Substitutions in a nanobody against a Nonomuraea DUF6504 family protein

Target, a DUF6504 family protein from Nonomuraea (possibly one domain of it): MLMLVRRYDEPAQAETEPGEAGSVRPLKFRAWGSTYLVTEVLHYWSEDRQWWKPGASADPRPIWFWRVRAVGTRQATVVLREDAGTWTVVGIED

Starting binder, a nanobody (VHH): EVQLVESGGGVVQPGGSLRLSCVASRISVSSLNIAWYRQTPGNQRDWLATILTDGSLYYADSVKGRFTVSRDNAKNTVYLQMNSLRPEDTALYYCRDLRSSYWGQGTLVTVSS

Modelled complex:
């Protein structure tokens, strides 16, 4: 059935390459003091910013999300959020 | 979309060796991040190894010390050298460009006495 997904707000640093539609595709990321290799991109999507809301960024670029399988100190499926060059781990499935 | 063709599978005895090939067309393998996977019926594909464009190599714990990835740019080929093969290595083996959703047909490796 559905596995438990934990929500996170963990800063990350990613090595990337160009992706589709102006995105940047993650290859490796550092989080929790360790480096993780992306072994598969399972899903990716974007969310547009709501520039009309108070406190919203005027940046027109979307926020990208990457659901990936990764290996480092262990294997995990994680969700990465990329916001104008800033990377965060926002979910772990396992 | 880059097409990669796997070959070199066959039947080997436990403890034997086999070298799989991953041949690219229309693009240099040196510009690709390539990974090897294997799959048995009814199971998810297991990641085995990755070679990045800069030559960095990564291996799953299950194959470290037994499997080696190399790249031959002159033949536009990435190899998976498999040594000390075990019955549990029996699977359909795939190589894939990490940027692509394409999966080839794979090459079958059977380790049997």
């Amino acid at each position: 059935m559905l596995m438990l997904v934990r929500r996170y707000d963990e800063p990350a640093q990613a090595e990337t390459e160009p992706g589709e539609a102006g995105s940047v595709r993650p290859l490796k990321f550092r989080a929790w003091g360790s480096t993780y290799l992306v072994t598969e991109v399972l899903h990716y999507w974007s969310e547009d910013r709501q520039w009309w809301k108070p406190g919203a960024s005027a940046d027109p670029r979307p926020i990208w999300f990457w659901r990936v399988r990764a290996v480092g100190t262990r294997q995990a499926t994680v969700v990465l959020r990329e916001d104008a060059g800033t990377w965060t781990v926002v979910g772990i499935e396992d | 979309e880059v097409q990669l063709v796997e070959s070199g599978g066959g039947v080997v005895q436990p403890g034997g060796s086999l070298r799989l090939s991953c041949v690219a067309s229309r693009i240099s393998v040196s510009s690709l991040n390539i990974a090897w996977y294997r799959q048995t019926p009814g199971n998810q594909r297991d990641w085995l190894a990755t070679i990045l464009t800069d030559g960095s190599l990564y291996y799953a714990d299950s194959v470290k010390g037994r499997f080696t990835v190399s790249r031959d740019n002159a033949k536009n080929t990435v190899y998976l050298q498999m040594n000390s093969l075990r019955p549990e290595d029996t699977a359909l083996y795939y190589c894939r460009d990490l940027r692509s959703s394409y999966w080839g047909q794979g090459t079958l490796v059977t380790v049997s006495s």

The site lies on the target's strands. At the start, the binder's framework supplies Tyr37, which hydrogen bonds to the backbone of target Thr39, and Trp47, which rests against target Leu37, Thr39 and Val71. From the binder's loops, Asn33 (CDR1) hydrogen bonds to target Glu17, Tyr58 (CDR2) hydrogen bonds to target Lys28 and leans on Leu37, and Arg99 (CDR3) lies against Glu17.

All structures and changes in binding here are computed, and none has been measured. Residues are numbered sequentially along each chain, not by an antibody scheme. Every substitution is in the binder, and each variant is compared with its parent, the best design up to that point.

1. Arg96Glu reverses the charge of a CDR3 residue that only grazes target Thr39 and Glu40. In terms of predicted binding, this makes the binder far inferior to the parent, and it is dropped. The variant has no reliable placement on the target. A plausible reason is that a carboxylate near target Glu40 brings repulsion where arginine offered attraction.

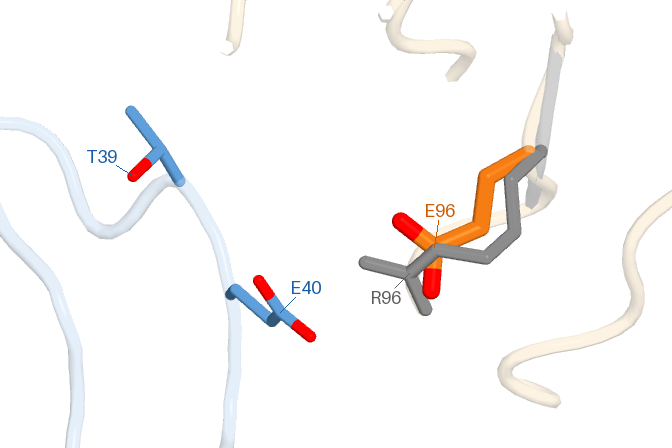
Arg96Glu laid onto the parent's pose near target Thr39 and Glu40, with the old side chain gray, the new one orange and target residues blue. Only one of the repeated predictions is pictured each time, with dashes for its possible hydrogen bonds; the text goes by what most predictions agree on, which may be fewer bonds.

2. Ser100Asp adds a negative charge at a CDR3 position with no lasting contact to the target. With it, the predicted affinity rises, and this variant becomes the parent. Asp100 makes no steady contact either, but binder Arg96 now forms a salt bridge with target Glu40. The benefit may therefore be indirect, perhaps through the way the loop sits.

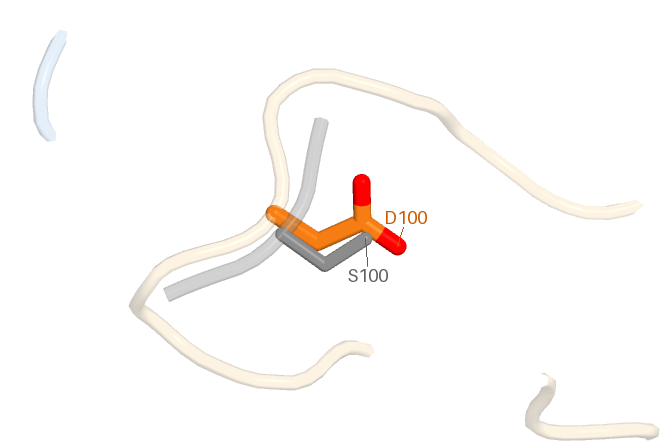
Ser100Asp, with no target residue near enough to be drawn.

3. Arg99Phe puts an aromatic ring in place of the CDR3 arginine, which in this parent lies against target Glu17 and Arg25. The substitution greatly improves predicted binding and is carried forward. Phe99 nestles among target Arg25, Pro26, Leu27, Val41 and Trp66, and neighbouring binder Leu98 gains contact with target Val38 and Thr39. Counting the aliphatic stem of Arg25, the ring's surroundings are largely nonpolar. Phenylalanine can probably cover that surface without the cost of stripping water from a charged group.

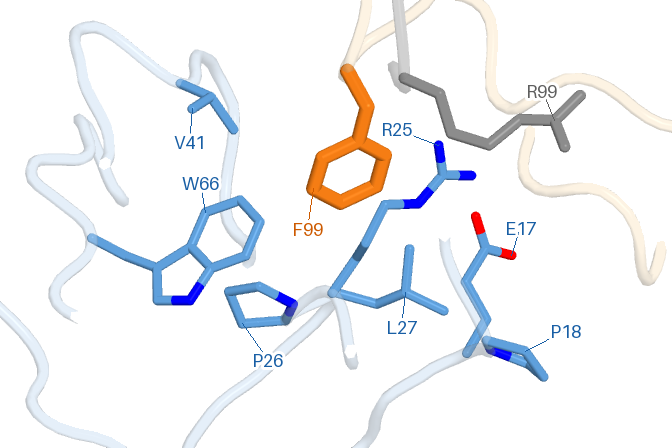
Arg99Phe with target Glu17, Pro18, Arg25, Pro26, Leu27, Val41 and Trp66.

4. Asn33His and Phe99Glu come together, one changing the CDR1 residue that hydrogen bonds to target Glu17, the other the ring in the patch around target Leu27 and Trp66. Predicted engagement of the target wanes sharply, so neither is kept. No dependable complex emerges. A carboxylate should suit that nonpolar patch poorly, and histidine may not reproduce asparagine's bond, but their shares of the loss cannot be separated.

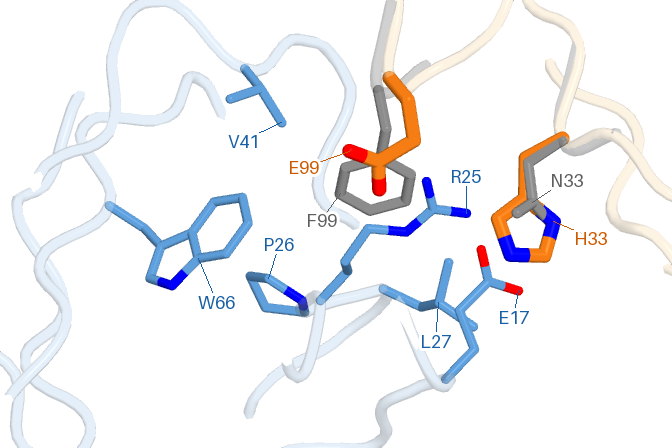
Phe99Glu and Asn33His laid onto the parent's pose, with target Glu17, Arg25, Pro26, Leu27, Val41 and Trp66.

5. Phe99Gln, on its own, swaps the ring that touches target Arg25, Pro26, Leu27, Val41 and Trp66 for a flexible, neutral amide. The resulting binder is predicted to be much inferior to the parent, which stays. Its position on the target is uncertain. Since glutamine carries no charge, the result suggests that being rid of arginine's charge is not enough, and that the ring itself contributes.

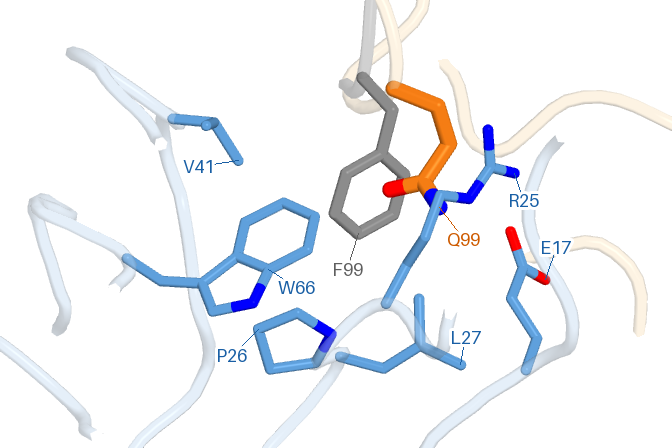
Phe99Gln laid onto the parent's pose, with target Arg25, Pro26, Leu27, Val41 and Trp66.

6. Phe99Asn puts a shorter amide where the ring meets the same patch. With this substitution, the computed affinity falls steeply, and Phe99 is retained. Again the binder finds no convincing way to sit. Asparagine branches at the same carbon as phenylalanine, but it is small and polar, so it probably leaves target Leu27 and Trp66 poorly covered.

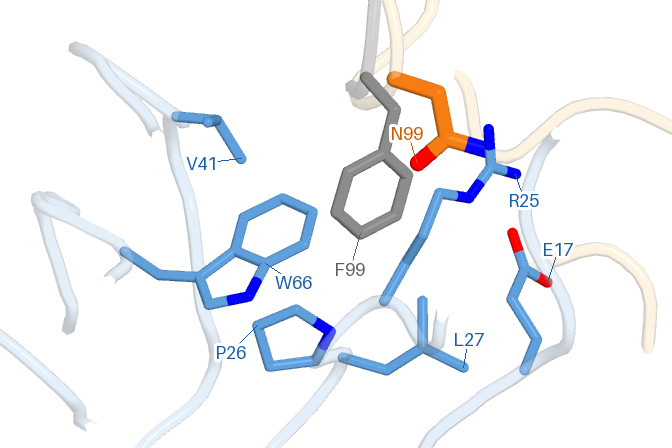
Phe99Asn laid onto the parent's pose, with target Arg25, Pro26, Leu27, Val41 and Trp66.

7. Arg96Val places a short, branched hydrophobic residue where arginine now just brushes target Glu40 and Val41. It severely impairs predicted binding and is set aside. No trustworthy bound arrangement is found. Such light contacts hardly explain so large a loss, though removing a positive charge near target Glu40, or disturbing the base of CDR3, could.

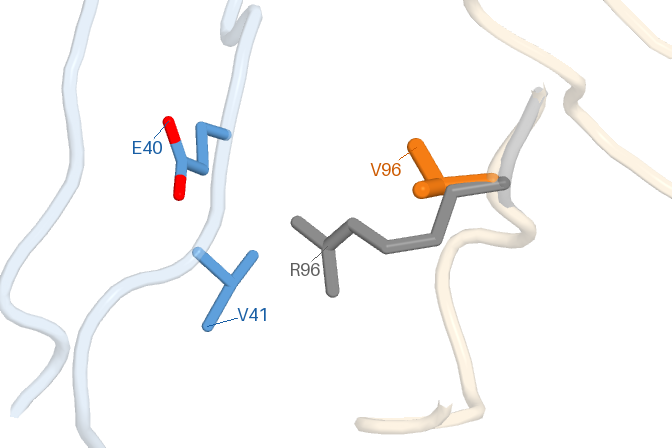
Arg96Val laid onto the parent's pose beside target Glu40 and Val41.

8. Arg96Asn offers a neutral polar group in place of the same arginine at the edge of target Glu40 and Val41. Modelled engagement of the target weakens drastically, and the parent is unchanged. This complex is also unresolved. Acidic, hydrophobic and neutral polar replacements have now fared alike, which points to a need for positive charge, a long side chain, or both.

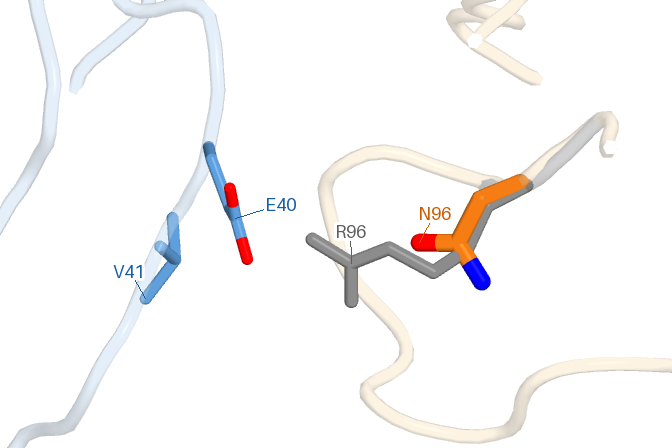
Arg96Asn laid onto the parent's pose beside target Glu40 and Val41.

9. Phe99Thr sets a small, branched residue where the ring spans target Arg25, Pro26, Leu27, Val41 and Trp66. For predicted binding, the variant is inferior to the parent and is not kept, though the loss is milder than with the amides. Thr99 still touches Arg25 and Val41 but misses the rest. Binder Leu98 gains a backbone-to-backbone hydrogen bond with target Val41 and loses contact with Val38. Threonine's methyl group may preserve a little nonpolar contact, without the reach to fill the patch.

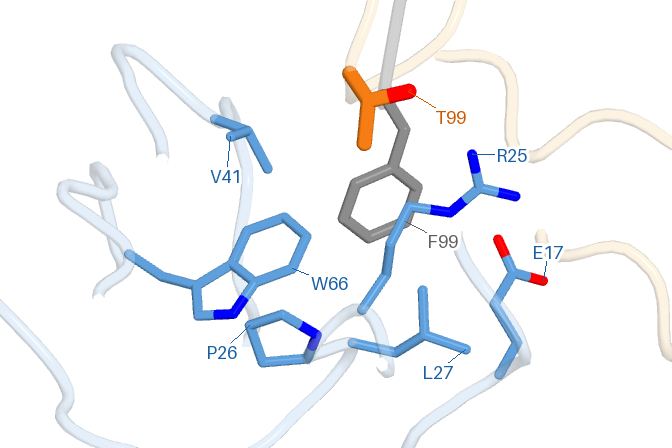
Phe99Thr with target Arg25, Pro26, Leu27, Val41 and Trp66.

10. Tyr58Ile and Phe99Trp alter the CDR2 tyrosine that bonds to target Lys28 and leans on Leu37, along with the ring in the nonpolar patch. With the pair, the expected affinity drops a long way, and both are discarded. Ile58 keeps the Leu37 contact but has no hydroxyl for Lys28. Trp99 touches everything phenylalanine did and also reaches target Glu17, with a hydrogen bond, while binder Leu98 comes away from target Val38. The missing Lys28 bond or crowding by the larger ring could be responsible. Either way, extra contacts at one position do not guarantee a better design.

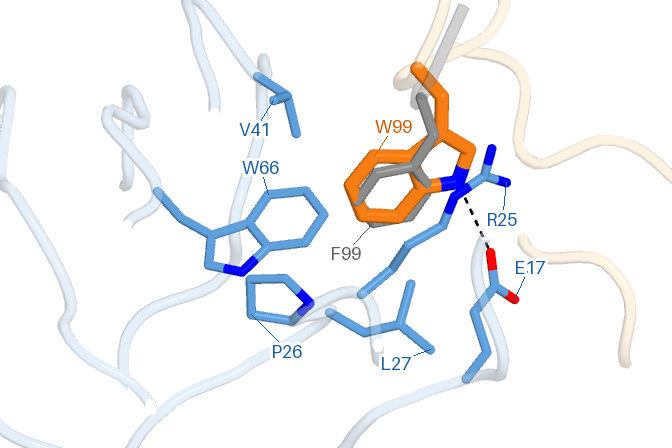
Phe99Trp with target Glu17, Arg25, Pro26, Leu27, Val41 and Trp66.

11. Thr53Ser and Arg96Lys are both conservative. Thr53, in CDR2, has no steady contact with the target, and Arg96 skims target Glu40 and Val41. Together they improve predicted binding, giving a new parent. Ser53 lightly touches target Glu17, Lys96 holds no persistent contact, and binder Leu98 gains contact with target Val41. Neither substitution can be credited alone. Still, lysine is accepted where glutamate, valine and asparagine were not, consistent with a long, positive side chain mattering more than a particular salt bridge.

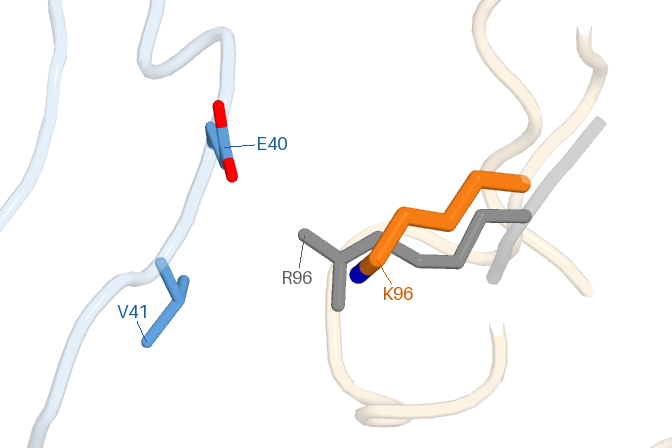
Arg96Lys beside target Glu40 and Val41.

12. Asn33Asp and Leu98Lys each introduce a charge. In the parent, Asn33 bonds to target Glu17, and Leu98 lies along target Val38, Thr39, Glu40 and Val41. Predicted engagement of the target fades badly, and the pair is rejected. The variant cannot be placed with any assurance. Aspartate would face another carboxylate with no hydrogen to donate, and lysine would bring a charge to the valines, even with Glu40 nearby. Either could account for the loss.

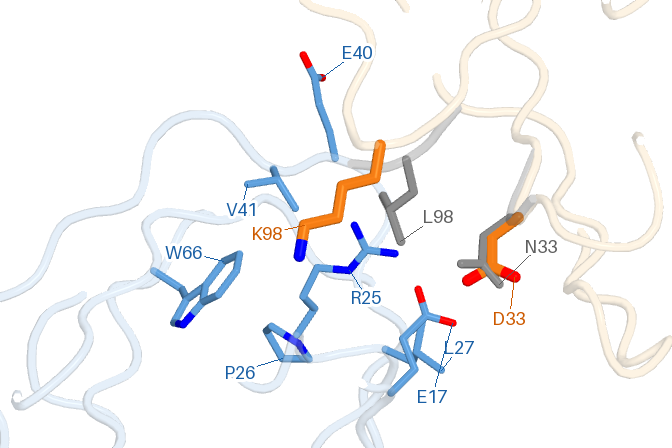
Leu98Lys and Asn33Asp laid onto the parent's pose, with target residues including Glu17, Glu40 and Val41.

13. Leu52Tyr enlarges a CDR2 residue that scarcely reaches target Leu27, while Leu98Val shortens the one lying along target Val38 to Val41. The combination is computed to bind less well than the parent, so both leucines stay. Tyr52 hydrogen bonds to the backbone of target Leu27 and presses against Leu27 and Lys28. Val98 keeps contact with Val38, Thr39 and Glu40, but trades packing against Val41 for a backbone hydrogen bond. That lost packing may outweigh the new bonds, although the contacts do not settle it.

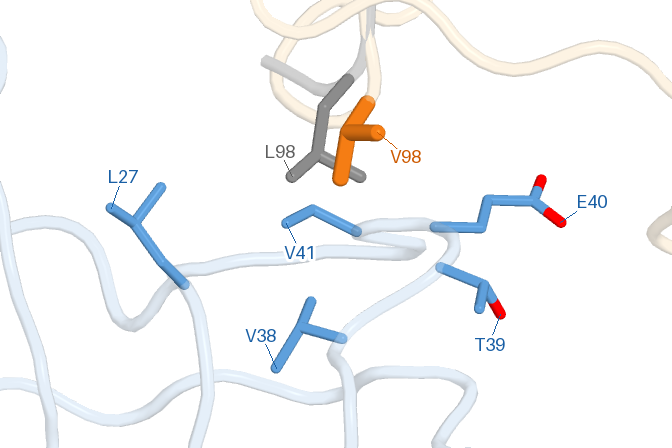
Leu98Val with target Leu27, Val38, Thr39, Glu40 and Val41.

14. Phe99Lys returns a positive charge to the position whose ring covers target Arg25, Pro26, Leu27, Val41 and Trp66. With it, predicted affinity falls heavily, and the parent stands. Lys99 touches only Arg25. Binder Leu98 loses target Val38, Glu40 and Val41, although binder Trp103 picks up contact with Glu40. As with the original arginine, a charged chain seems a poor match here, and the ring apparently helps hold Leu98 against the target too.

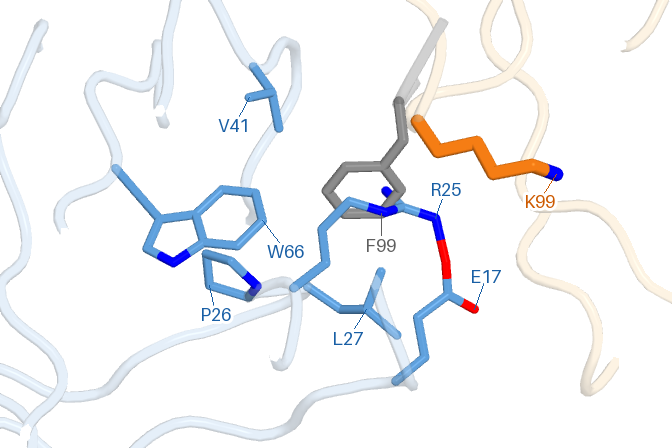
Phe99Lys with target Arg25, Pro26, Leu27, Val41 and Trp66.

15. Asn33Gly removes the side chain that bonds to target Glu17, and Phe99Trp enlarges the ring in the nonpolar patch. The pair strongly impairs modelled binding and goes no further. Gly33 has no stable contact. Trp99 keeps the patch and forms its own hydrogen bond to Glu17, but binder Leu98 loses target Val38, Glu40 and Val41. Both tryptophan variants loosen Leu98, hinting that the ring is too bulky, yet each also loses a hydrogen bond through its other substitution.

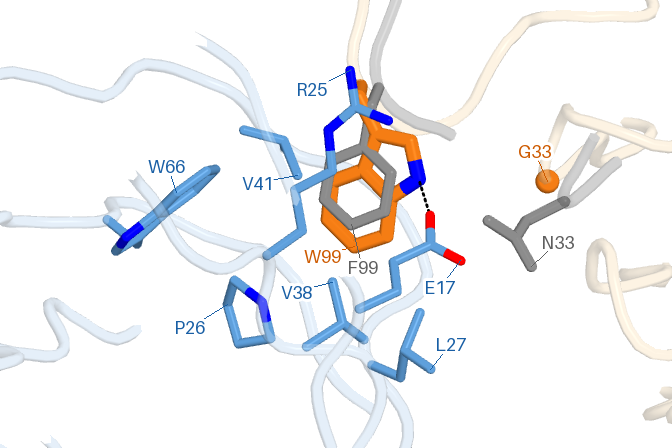
Phe99Trp and Asn33Gly with target Glu17, Arg25, Pro26, Leu27, Val38, Val41 and Trp66.

16. Leu52Val trims the residue in faint contact with target Leu27, and Phe99Pro replaces the ring that lies between target Arg25 and Trp66. Predicted engagement of the target declines sharply, and neither is adopted. No credible bound structure results. Proline is nonpolar, but it is small and restricts the backbone, so it may both vacate the patch and distort CDR3. The effect of Val52 is not isolated.

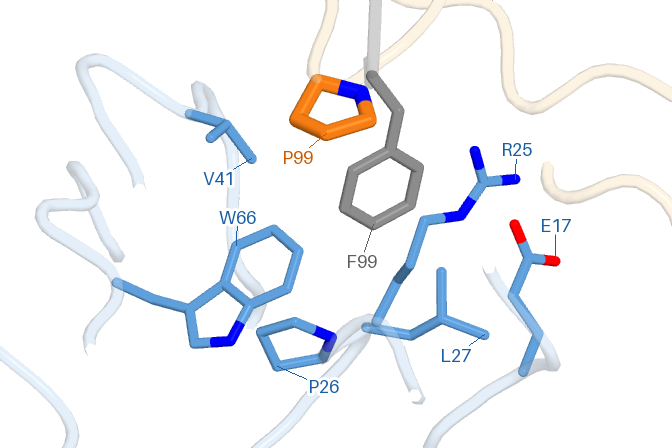
Phe99Pro laid onto the parent's pose, with target Arg25, Pro26, Leu27, Val41 and Trp66.

The best design overall is variant 11, which carries Thr53Ser, Arg96Lys, Arg99Phe and Ser100Asp. It is predicted to bind far better than the starting nanobody, and its interface is modelled with confidence.

Final binder: EVQLVESGGGVVQPGGSLRLSCVASRISVSSLNIAWYRQTPGNQRDWLATILSDGSLYYADSVKGRFTVSRDNAKNTVYLQMNSLRPEDTALYYCKDLFDSYWGQGTLVTVSS

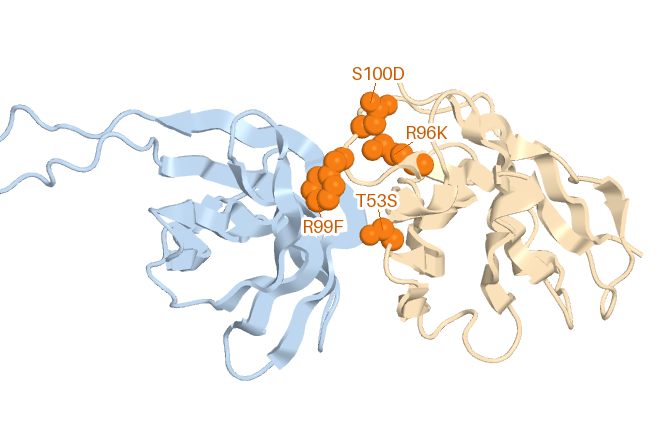
The whole final complex, with the target pale blue, the binder pale orange and the side chains that differ from the start as orange spheres.

For this target, the predictions favor a hydrophobic pair in the binder's CDR3: phenylalanine at 99, against target Arg25, Pro26, Leu27, Val41 and Trp66, and leucine at 98, along target Val38 to Val41. They disfavor charged, polar or small residues at 99, and give no support to tryptophan there, although it appears only alongside other substitutions. Binder position 96 does best with lysine or arginine, and poorly with glutamate, valine or asparagine. Aspartate at 100 helps without touching the target, and serine at 53 is supported only in company with Lys96.

Around that core, the favored design keeps binder Asn33 bonded to target Glu17 and binder Tyr58 bonded to target Lys28. Every variant altering either fares far worse, always with another substitution present. Framework Tyr37 and Trp47, never varied, supply a bond to the backbone of target Thr39 and aromatic packing against target Leu37, Thr39 and Val71. Above all, the predictions favor keeping the snug nonpolar fit at 98 and 99 over trading it for new hydrogen bonds.